Scientist: The target is a RecJ OB domain-containing protein from a Gemmatimonadota bacterium.

Target sequence: MSLPDVPGRGRESLQGVDMELAAKNHKATFRVLDSMEAPHGGWFLKLRFAAGDAPTLRELKGATLLVSSPDEATSFEVKVHGFPLFGGHPSDDRLHRTGRVDLHVAVLDGNERSIGLKWKVSGPLQ

Starting nanobody, numbered sequentially along the chain: QVQLVESGGGLVQAGGSLRLSCAASGFTLGDYQANWFRRAPGKEREFVAAISKLGLFTFYTDSVQGRFTISRDHAKNTVSLQMNSLRPEDTAVYYCAAGSLGGSKDFAYWGQGTRVTVSA

In silico complex, binder last:
Amino acid sequence: MSLPDVPGRGRESLQGVDMELAAKNHKATFRVLDSMEAPHGGWFLKLRFAAGDAPTLRELKGATLLVSSPDEATSFEVKVHGFPLFGGHPSDDRLHRTGRVDLHVAVLDGNERSIGLKWKVSGPLQ
Amino acid sequence: QVQLVESGGGLVQAGGSLRLSCAASGFTLGDYQANWFRRAPGKEREFVAAISKLGLFTFYTDSVQGRFTISRDHAKNTVSLQMNSLRPEDTAVYYCAAGSLGGSKDFAYWGQGTRVTVSA
């Protein structure tokens, strides 16, 4: 029994390891603590960081995120328009320290959508 | 029997205060975003304030920002609007609504309104 040679075929010889190492830079996952449809369009979301690599605010601004119902039966994409000020100035430090961020988002698929409590928000997707 | 009922309207002098209440019966108001709208004589209904399901977001139209405070009490199944520093232009019938603002035709419940008159 010999050790496998690794003729670099394919991507990968250690492809499983490489893919797993790349997966360690996971999209962030948040949970919806509260939500409100904004009077002038879109949704305000109060998010709690739950898993993955916490993004910076620069990475979030303008980003596309995936919103999923708690049972995962419904999901759709939203675009981050900005950071509403509901009790403090948002910052990377504050997000890292508290695990909280408030977003103003727009639903991208043109359908009337609702975003409820305990929903999952993940990304940025790109 | 499902309904929303506003109360607390009346006549008040400019600079005064009123507190409106909106009570739900037959359903749990806390399952919904709650909103206040108003309709002044001769004008279309306009948005005044909104509060999220858990009350962690509030939003106000510019003309009332800093003077009105929306709040909710889950135990009493109510939403309130504290109106301070009232002006004659705040004169209107005030309506409570439960549901989202998107599409507007999908509001689950509306109240019948309570009249507020602010005299000069």

Colleague: Every structure and outcome here is a computed prediction, with no lab measurement behind it.

Scientist: What do the nanobody mutations Q33G, F57E and G103H do?

Colleague: Predicted affinity falls sharply, and the mutant has no reliable placement. In the starting nanobody, Q33 in CDR1 hydrogen-bonds to the backbone of target E37, while F57 in CDR2 lies against target M36, F44, L45 and F86. Glutamate probably suits that greasy patch poorly, especially beside the target's acidic D34 and D102.

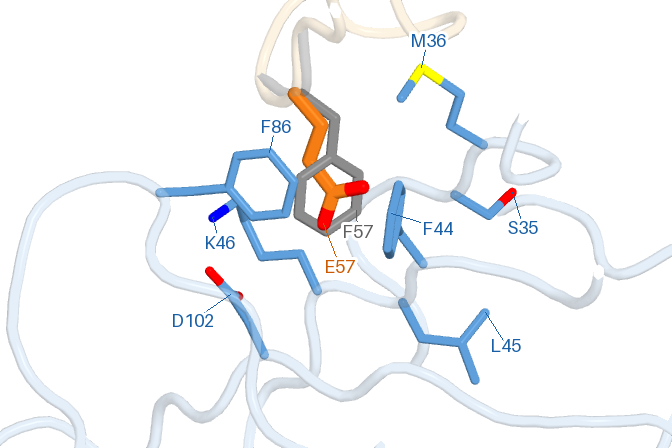
F57E near target M36, F44, F86 and D102, with the old side chain gray, the new orange and target residues blue. Only one of the repeated predictions is pictured each time, with dashes for its possible hydrogen bonds; some don't hold up in repeat predictions, and the text doesn't count them.

Scientist: What about Q33R, L54S and L56R?

Colleague: The modelled interface deteriorates badly, leaving the pose uncertain. Both CDR2 leucines originally rest on target D34, with L54 also reaching target L117 and L56 target K46. Losing that nonpolar cover may hurt, though Q33R could also be responsible.

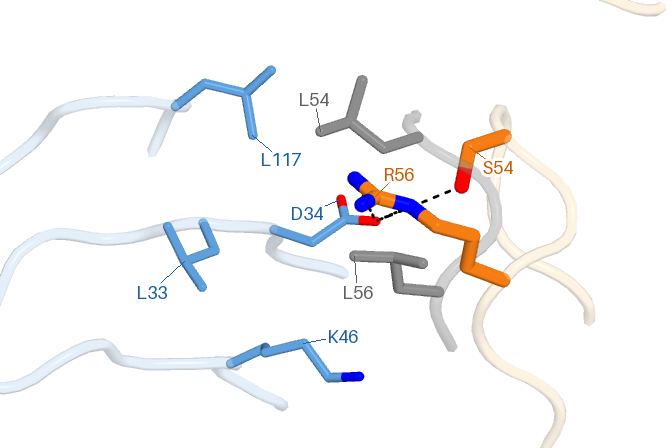
L56R and L54S beside target D34, K46 and L117.

Scientist: And K53Q, G102S, G103R and D106N?

Colleague: Predicted affinity rises, and this mutant replaces the start as the reference. Q53 keeps the lysine's contact with target L117. In CDR3, position 102 trades a backbone hydrogen bond to target E37 for a bond to target E112, which nanobody K105 now touches too. R103 and N106 make no lasting contact, and no single mutation can take the credit.

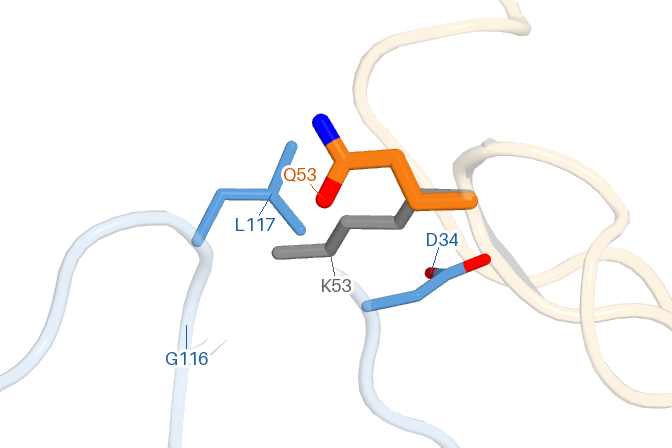
K53Q with target D34, G116 and L117.

Scientist: From there, how do L54I, L56F and S104G fare?

Colleague: This is expected to be a stronger binder, and it becomes the reference. I54 and F56 preserve the backbone bonds to target D34 and the packing against target L117 and K46, respectively. G104 gives up the serine's bond to target E112, while nanobody S102 now bonds to target E37. Snugger CDR2 packing or a more flexible CDR3 could explain the gain.

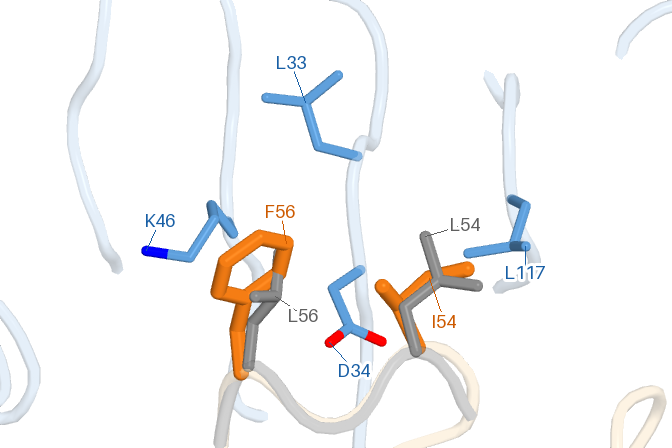
L54I and L56F with target D34, K46 and L117.

Scientist: What happens with S52L, Q53N and G55R?

Colleague: Predicted affinity drops steeply, and no dependable pose emerges. In the reference, the S52 hydroxyl and the backbones of Q53 and G55 all hydrogen-bond to target D34. Leucine has no hydroxyl, and replacing glycine may distort the turn that cradles this carboxylate.

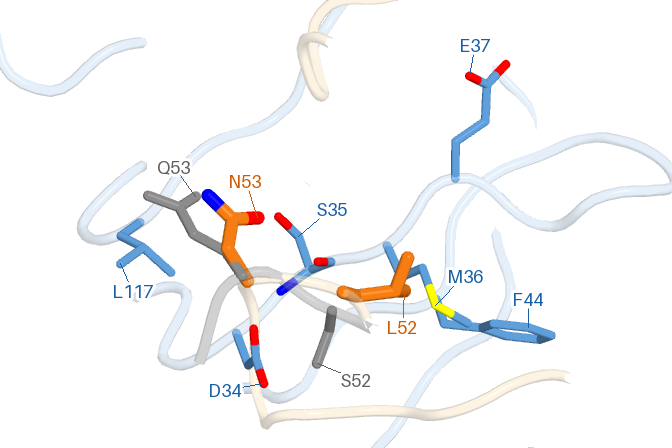
S52L and Q53N overlaid on the earlier pose, near target D34, M36 and L117.

Scientist: Suppose the mutations are Q33R, A50W, I54A and F57H.

Colleague: That is expected to be a far weaker binder, with no trustworthy placement. Alanine shortens the side chain that meets target L117, and histidine makes position 57 more polar. Nanobody A50 only grazes target M36, so tryptophan might crowd a spot where Q33 and F57 already pack.

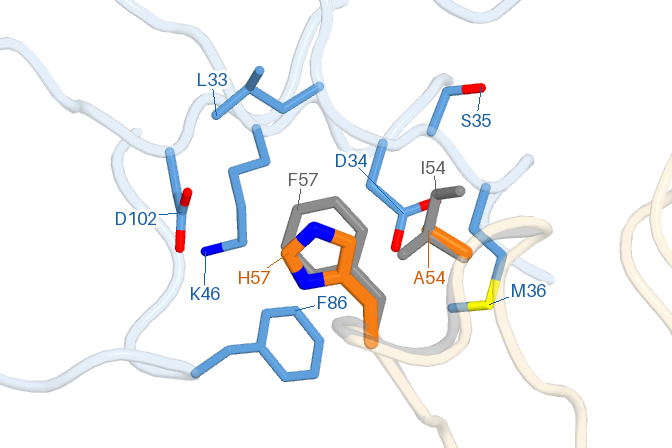
F57H and I54A overlaid on the earlier pose, near target D34, M36 and F86.

Scientist: How about Q33R, Q53K and F57L?

Colleague: The modelled interface deteriorates severely, and the new contacts cannot be read with confidence. Leucine is hydrophobic but lacks the broad ring that spans target M36, F44 and F86. Arginine may also disrupt the bond from position 33 to the backbone of target E37.

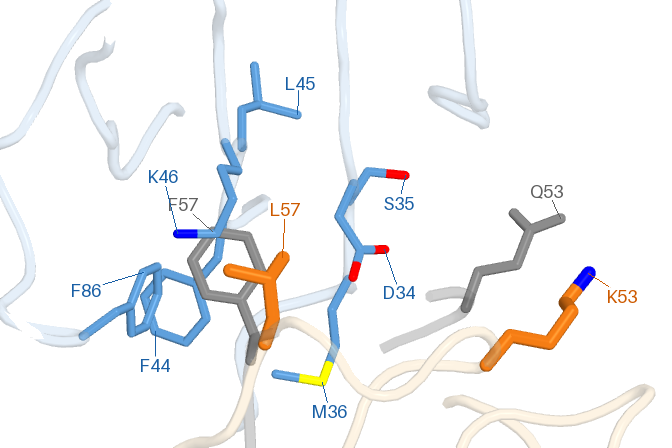
F57L and Q53K with target D34, M36, F44 and F86.

Scientist: What comes of A50W, S52V and L101K?

Colleague: A large fall in predicted affinity, without a settled pose. Valine cannot make the serine's bond to target D34. In CDR3, lysine puts a charge where L101 rests against target E37 and P39. Either could matter, as could the bulk of W50.

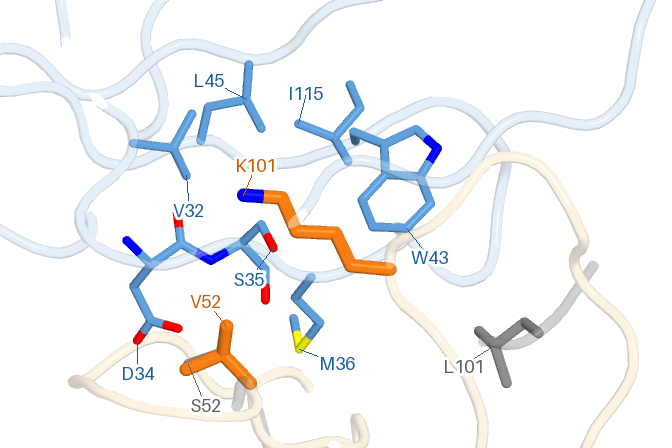
L101K and S52V overlaid on the earlier pose, with target D34, M36 and W43.

Scientist: And Q53K, F56E, S102G and R103S?

Colleague: This mutant is expected to bind more weakly. E56 gains a salt bridge to target K46 but stops packing against target D34, and G102 loses the serine's bonds to target E37. K53 keeps the glutamine's contacts, and S103 only brushes the target. The new charge pair apparently cannot offset the losses.

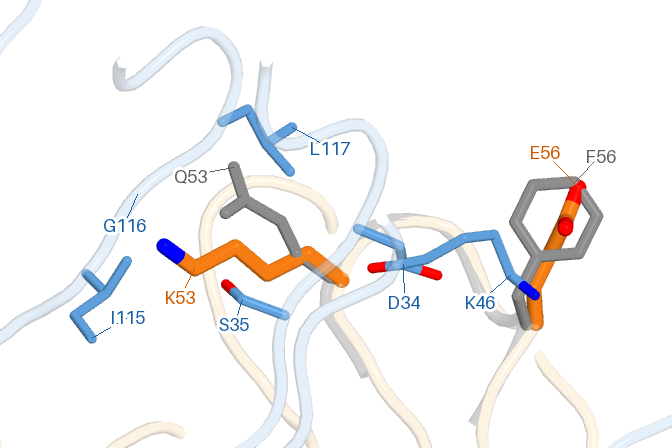
F56E and Q53K beside target D34, K46 and L117.

Scientist: What do Q53D, I54L and L101R give?

Colleague: Predicted affinity falls. D53 loses the backbone bond to target D34 and brings a negative charge close to it, which is probably repulsive. R101 keeps its backbone bond to target E37 but loses the leucine's packing there and on target P39. L54 makes the same contacts as isoleucine.

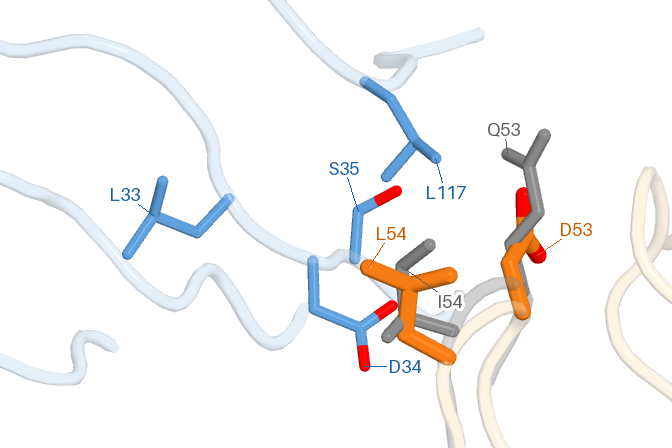
I54L and Q53D near target D34, S35 and L117.

Scientist: How does the mutant with Q33R, Q53K and S102G compare?

Colleague: Its modelled interface deteriorates greatly. R33 still touches target M36, but neither it nor G102 bonds to target E37, and K53 loses its hold on target D34 and L117. Framework F47 also leaves target P39. Losing anchors on both the backbone and side chain of target E37 may let the nanobody shift.

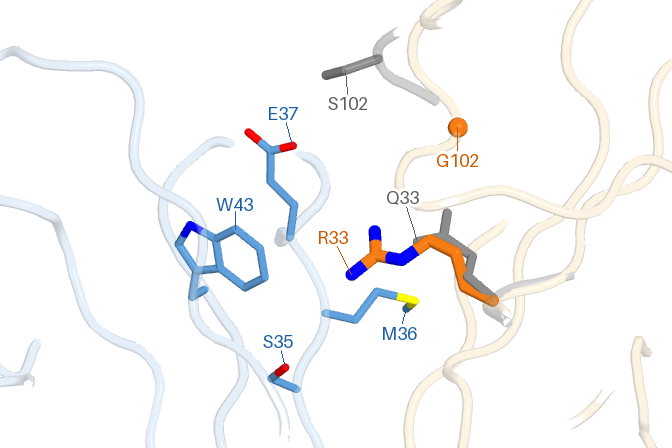
S102G and Q33R near target M36, E37 and W43, with the old binder overlaid on the new pose.

Scientist: What about Q53R, F59K and L101R?

Colleague: A weaker binder is expected. R101 forms salt bridges with target E37 and E112, but leaves target P39, and neighbouring S102 loses a bond to target E37. R53 drops its backbone bond to target D34. K59 replaces a ring lying against target P39, H40 and F44 with a charged chain that also reaches target M36 and F86, probably a poor match for those nonpolar groups.

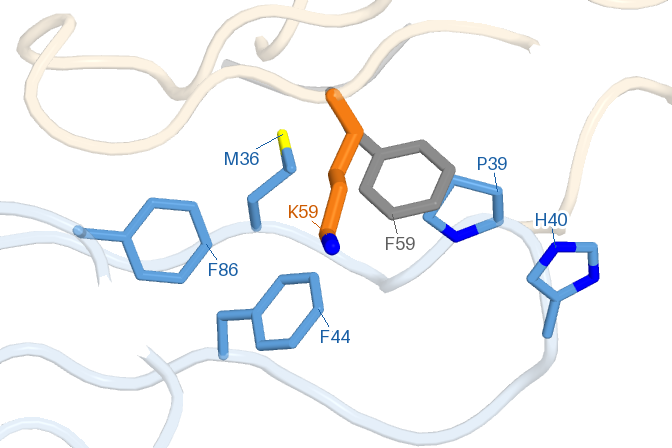
F59K among target M36, P39, H40, F44 and F86.

Scientist: And I51D, F57K, G104K and K105H?

Colleague: Predicted affinity plunges, and the nanobody cannot be placed reliably. Its positions 51, 104 and 105 have little or no target contact in the reference, so suspicion falls on lysine replacing the extensively packed F57. An aspartate at 51 might also unsettle the base of CDR2.

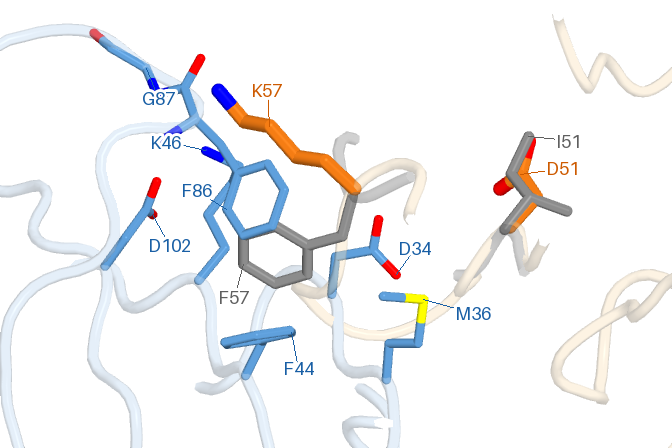
F57K and I51D overlaid on the earlier pose, near target M36, F44, K46 and F86.

Scientist: What is the effect of F57Y, L101H and S102R?

Colleague: The modelled interface deteriorates. Y57 retains the ring's packing and adds hydrogen bonds to target D102 and the backbone of target L45 and K46. However, H101 and R102 scarcely reach target E37, which both positions previously bonded. That CDR3 loss may outweigh anything tyrosine offers.

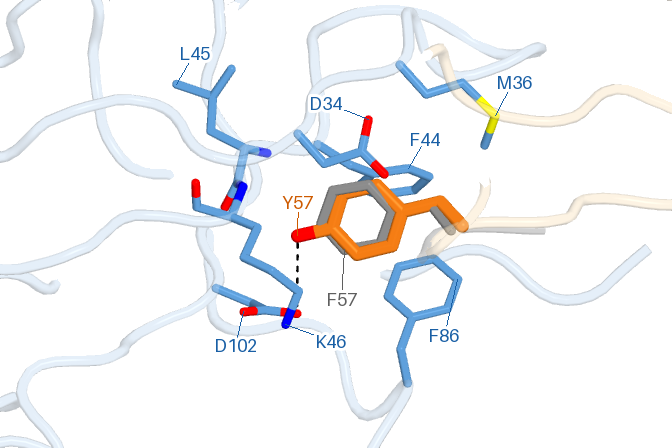
F57Y with target F44, L45, K46 and D102.

Scientist: And F57Y combined with F56R and S102N?

Colleague: This is expected to be a much weaker binder. Y57 makes the same extra bonds, but N102 loses hold of target E37. R56 no longer packs against target D34 and sets a positive charge beside target K46. With these other losses, tyrosine's own effect stays unknown.

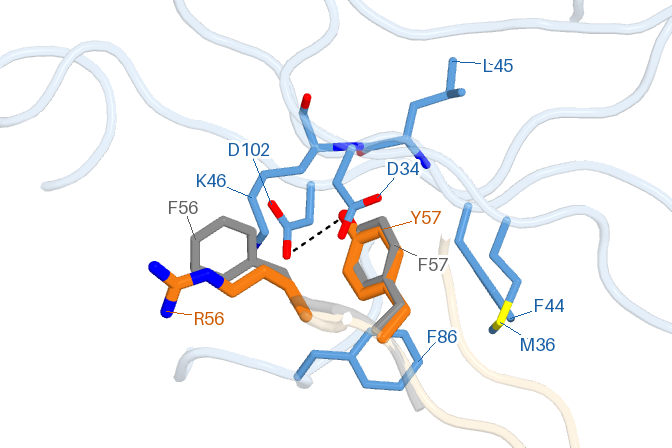
F57Y and F56R near target D34, K46, F86 and D102.

Scientist: How do Q33H, F57M, T58L and K105R turn out?

Colleague: Predicted affinity goes down. M57 keeps most of the ring's contacts, while L58 and R105 only skim the target. H33 reaches target W43 but loses the bond to the backbone of target E37. Nanobody L101 and S102 also lose contacts with that glutamate, suggesting that the changes spread to unmutated parts of CDR3.

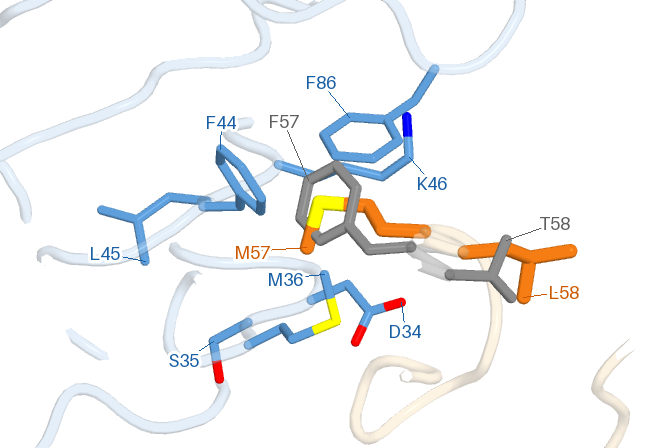
F57M and T58L beside target M36, F44 and F86.

Scientist: What about I51W, S52T and N106S?

Colleague: The modelled interface deteriorates drastically, with no convincing pose. Threonine keeps a hydroxyl, but its extra methyl may not fit where S52 meets target D34 and M36. Bulky W51 could equally disturb the loop, while position 106 has no steady contact to lose.

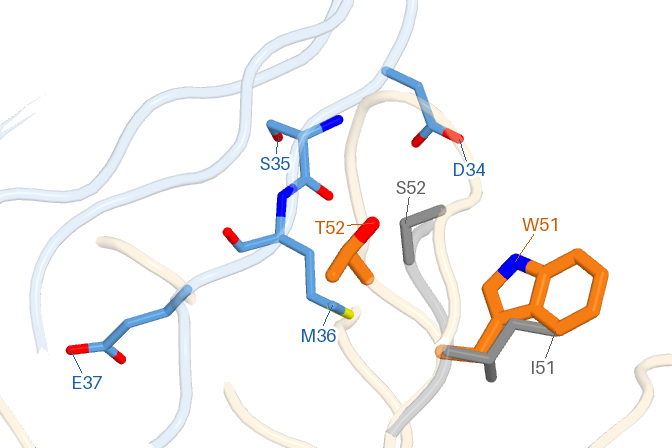
S52T and I51W overlaid on the earlier pose, near target D34 and M36.

Scientist: And Q53Y, T58Y and K105Y?

Colleague: Predicted affinity falls. Y53 keeps the contacts with target D34 and L117 and adds target S35, Y58 leans on target F86, and Y105 makes no stable contact. These contacts do not explain the decline.

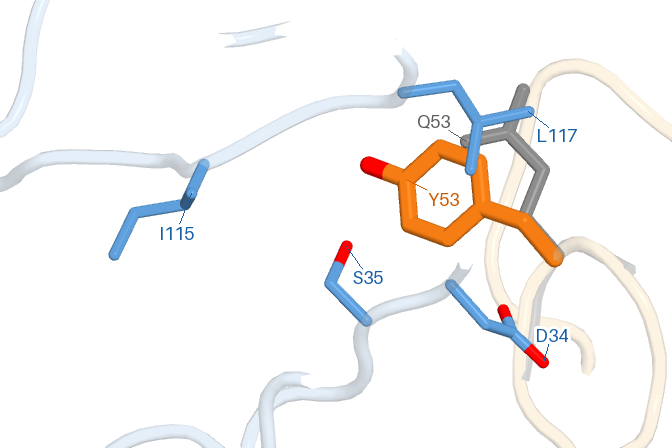
Q53Y with target D34, S35, I115 and L117.

Scientist: Which design is best overall?

Colleague: The reference carrying K53Q, L54I, L56F, G102S, G103R, S104G and D106N. It has a confidently modelled interface and is expected to be a far stronger binder than the start.

Its sequence: QVQLVESGGGLVQAGGSLRLSCAASGFTLGDYQANWFRRAPGKEREFVAAISQIGFFTFYTDSVQGRFTISRDHAKNTVSLQMNSLRPEDTAVYYCAAGSLSRGKNFAYWGQGTRVTVSA

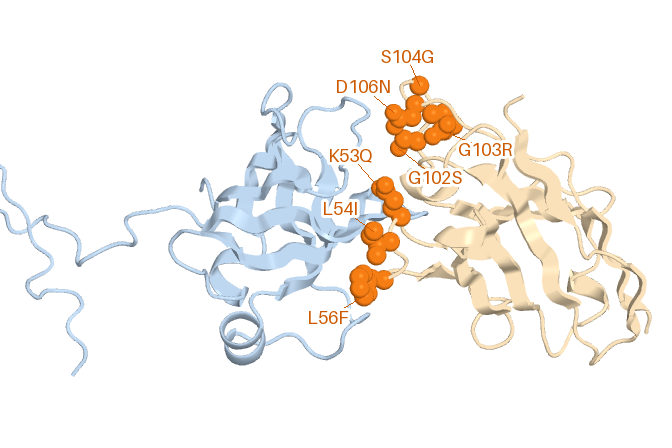
The final complex, with the target pale blue, the binder pale orange and side chains that differ from the start as orange spheres.

Scientist: So what does this target want from a binder?

Colleague: The predictions favor hydrogen bonds to two target acids, D34 and E37, with hydrophobic packing around them. Target D34 is held by the nanobody's small S52 and the backbone of positions 53 to 56, including glycine at 55. Target E37 is held by neutral polar side chains at Q33, S100 and S102, and by the backbone at 101 and 102.

For packing, they favor nanobody F57 on the target's M36, F44 and F86 patch, I54 against target L117, F56 against target K46, and F47, F59 and L101 around target P39.

Because the mutations come in groups, each preference is an inference. Still, the predictions argue against charges at the nanobody's hydrophobic packing positions, an acid at 53, arginine at 33, extra bulk at 50 to 52, and giving up S102. New salt bridges do not rescue predicted affinity in the mutants that also lose packing and hydrogen bonds.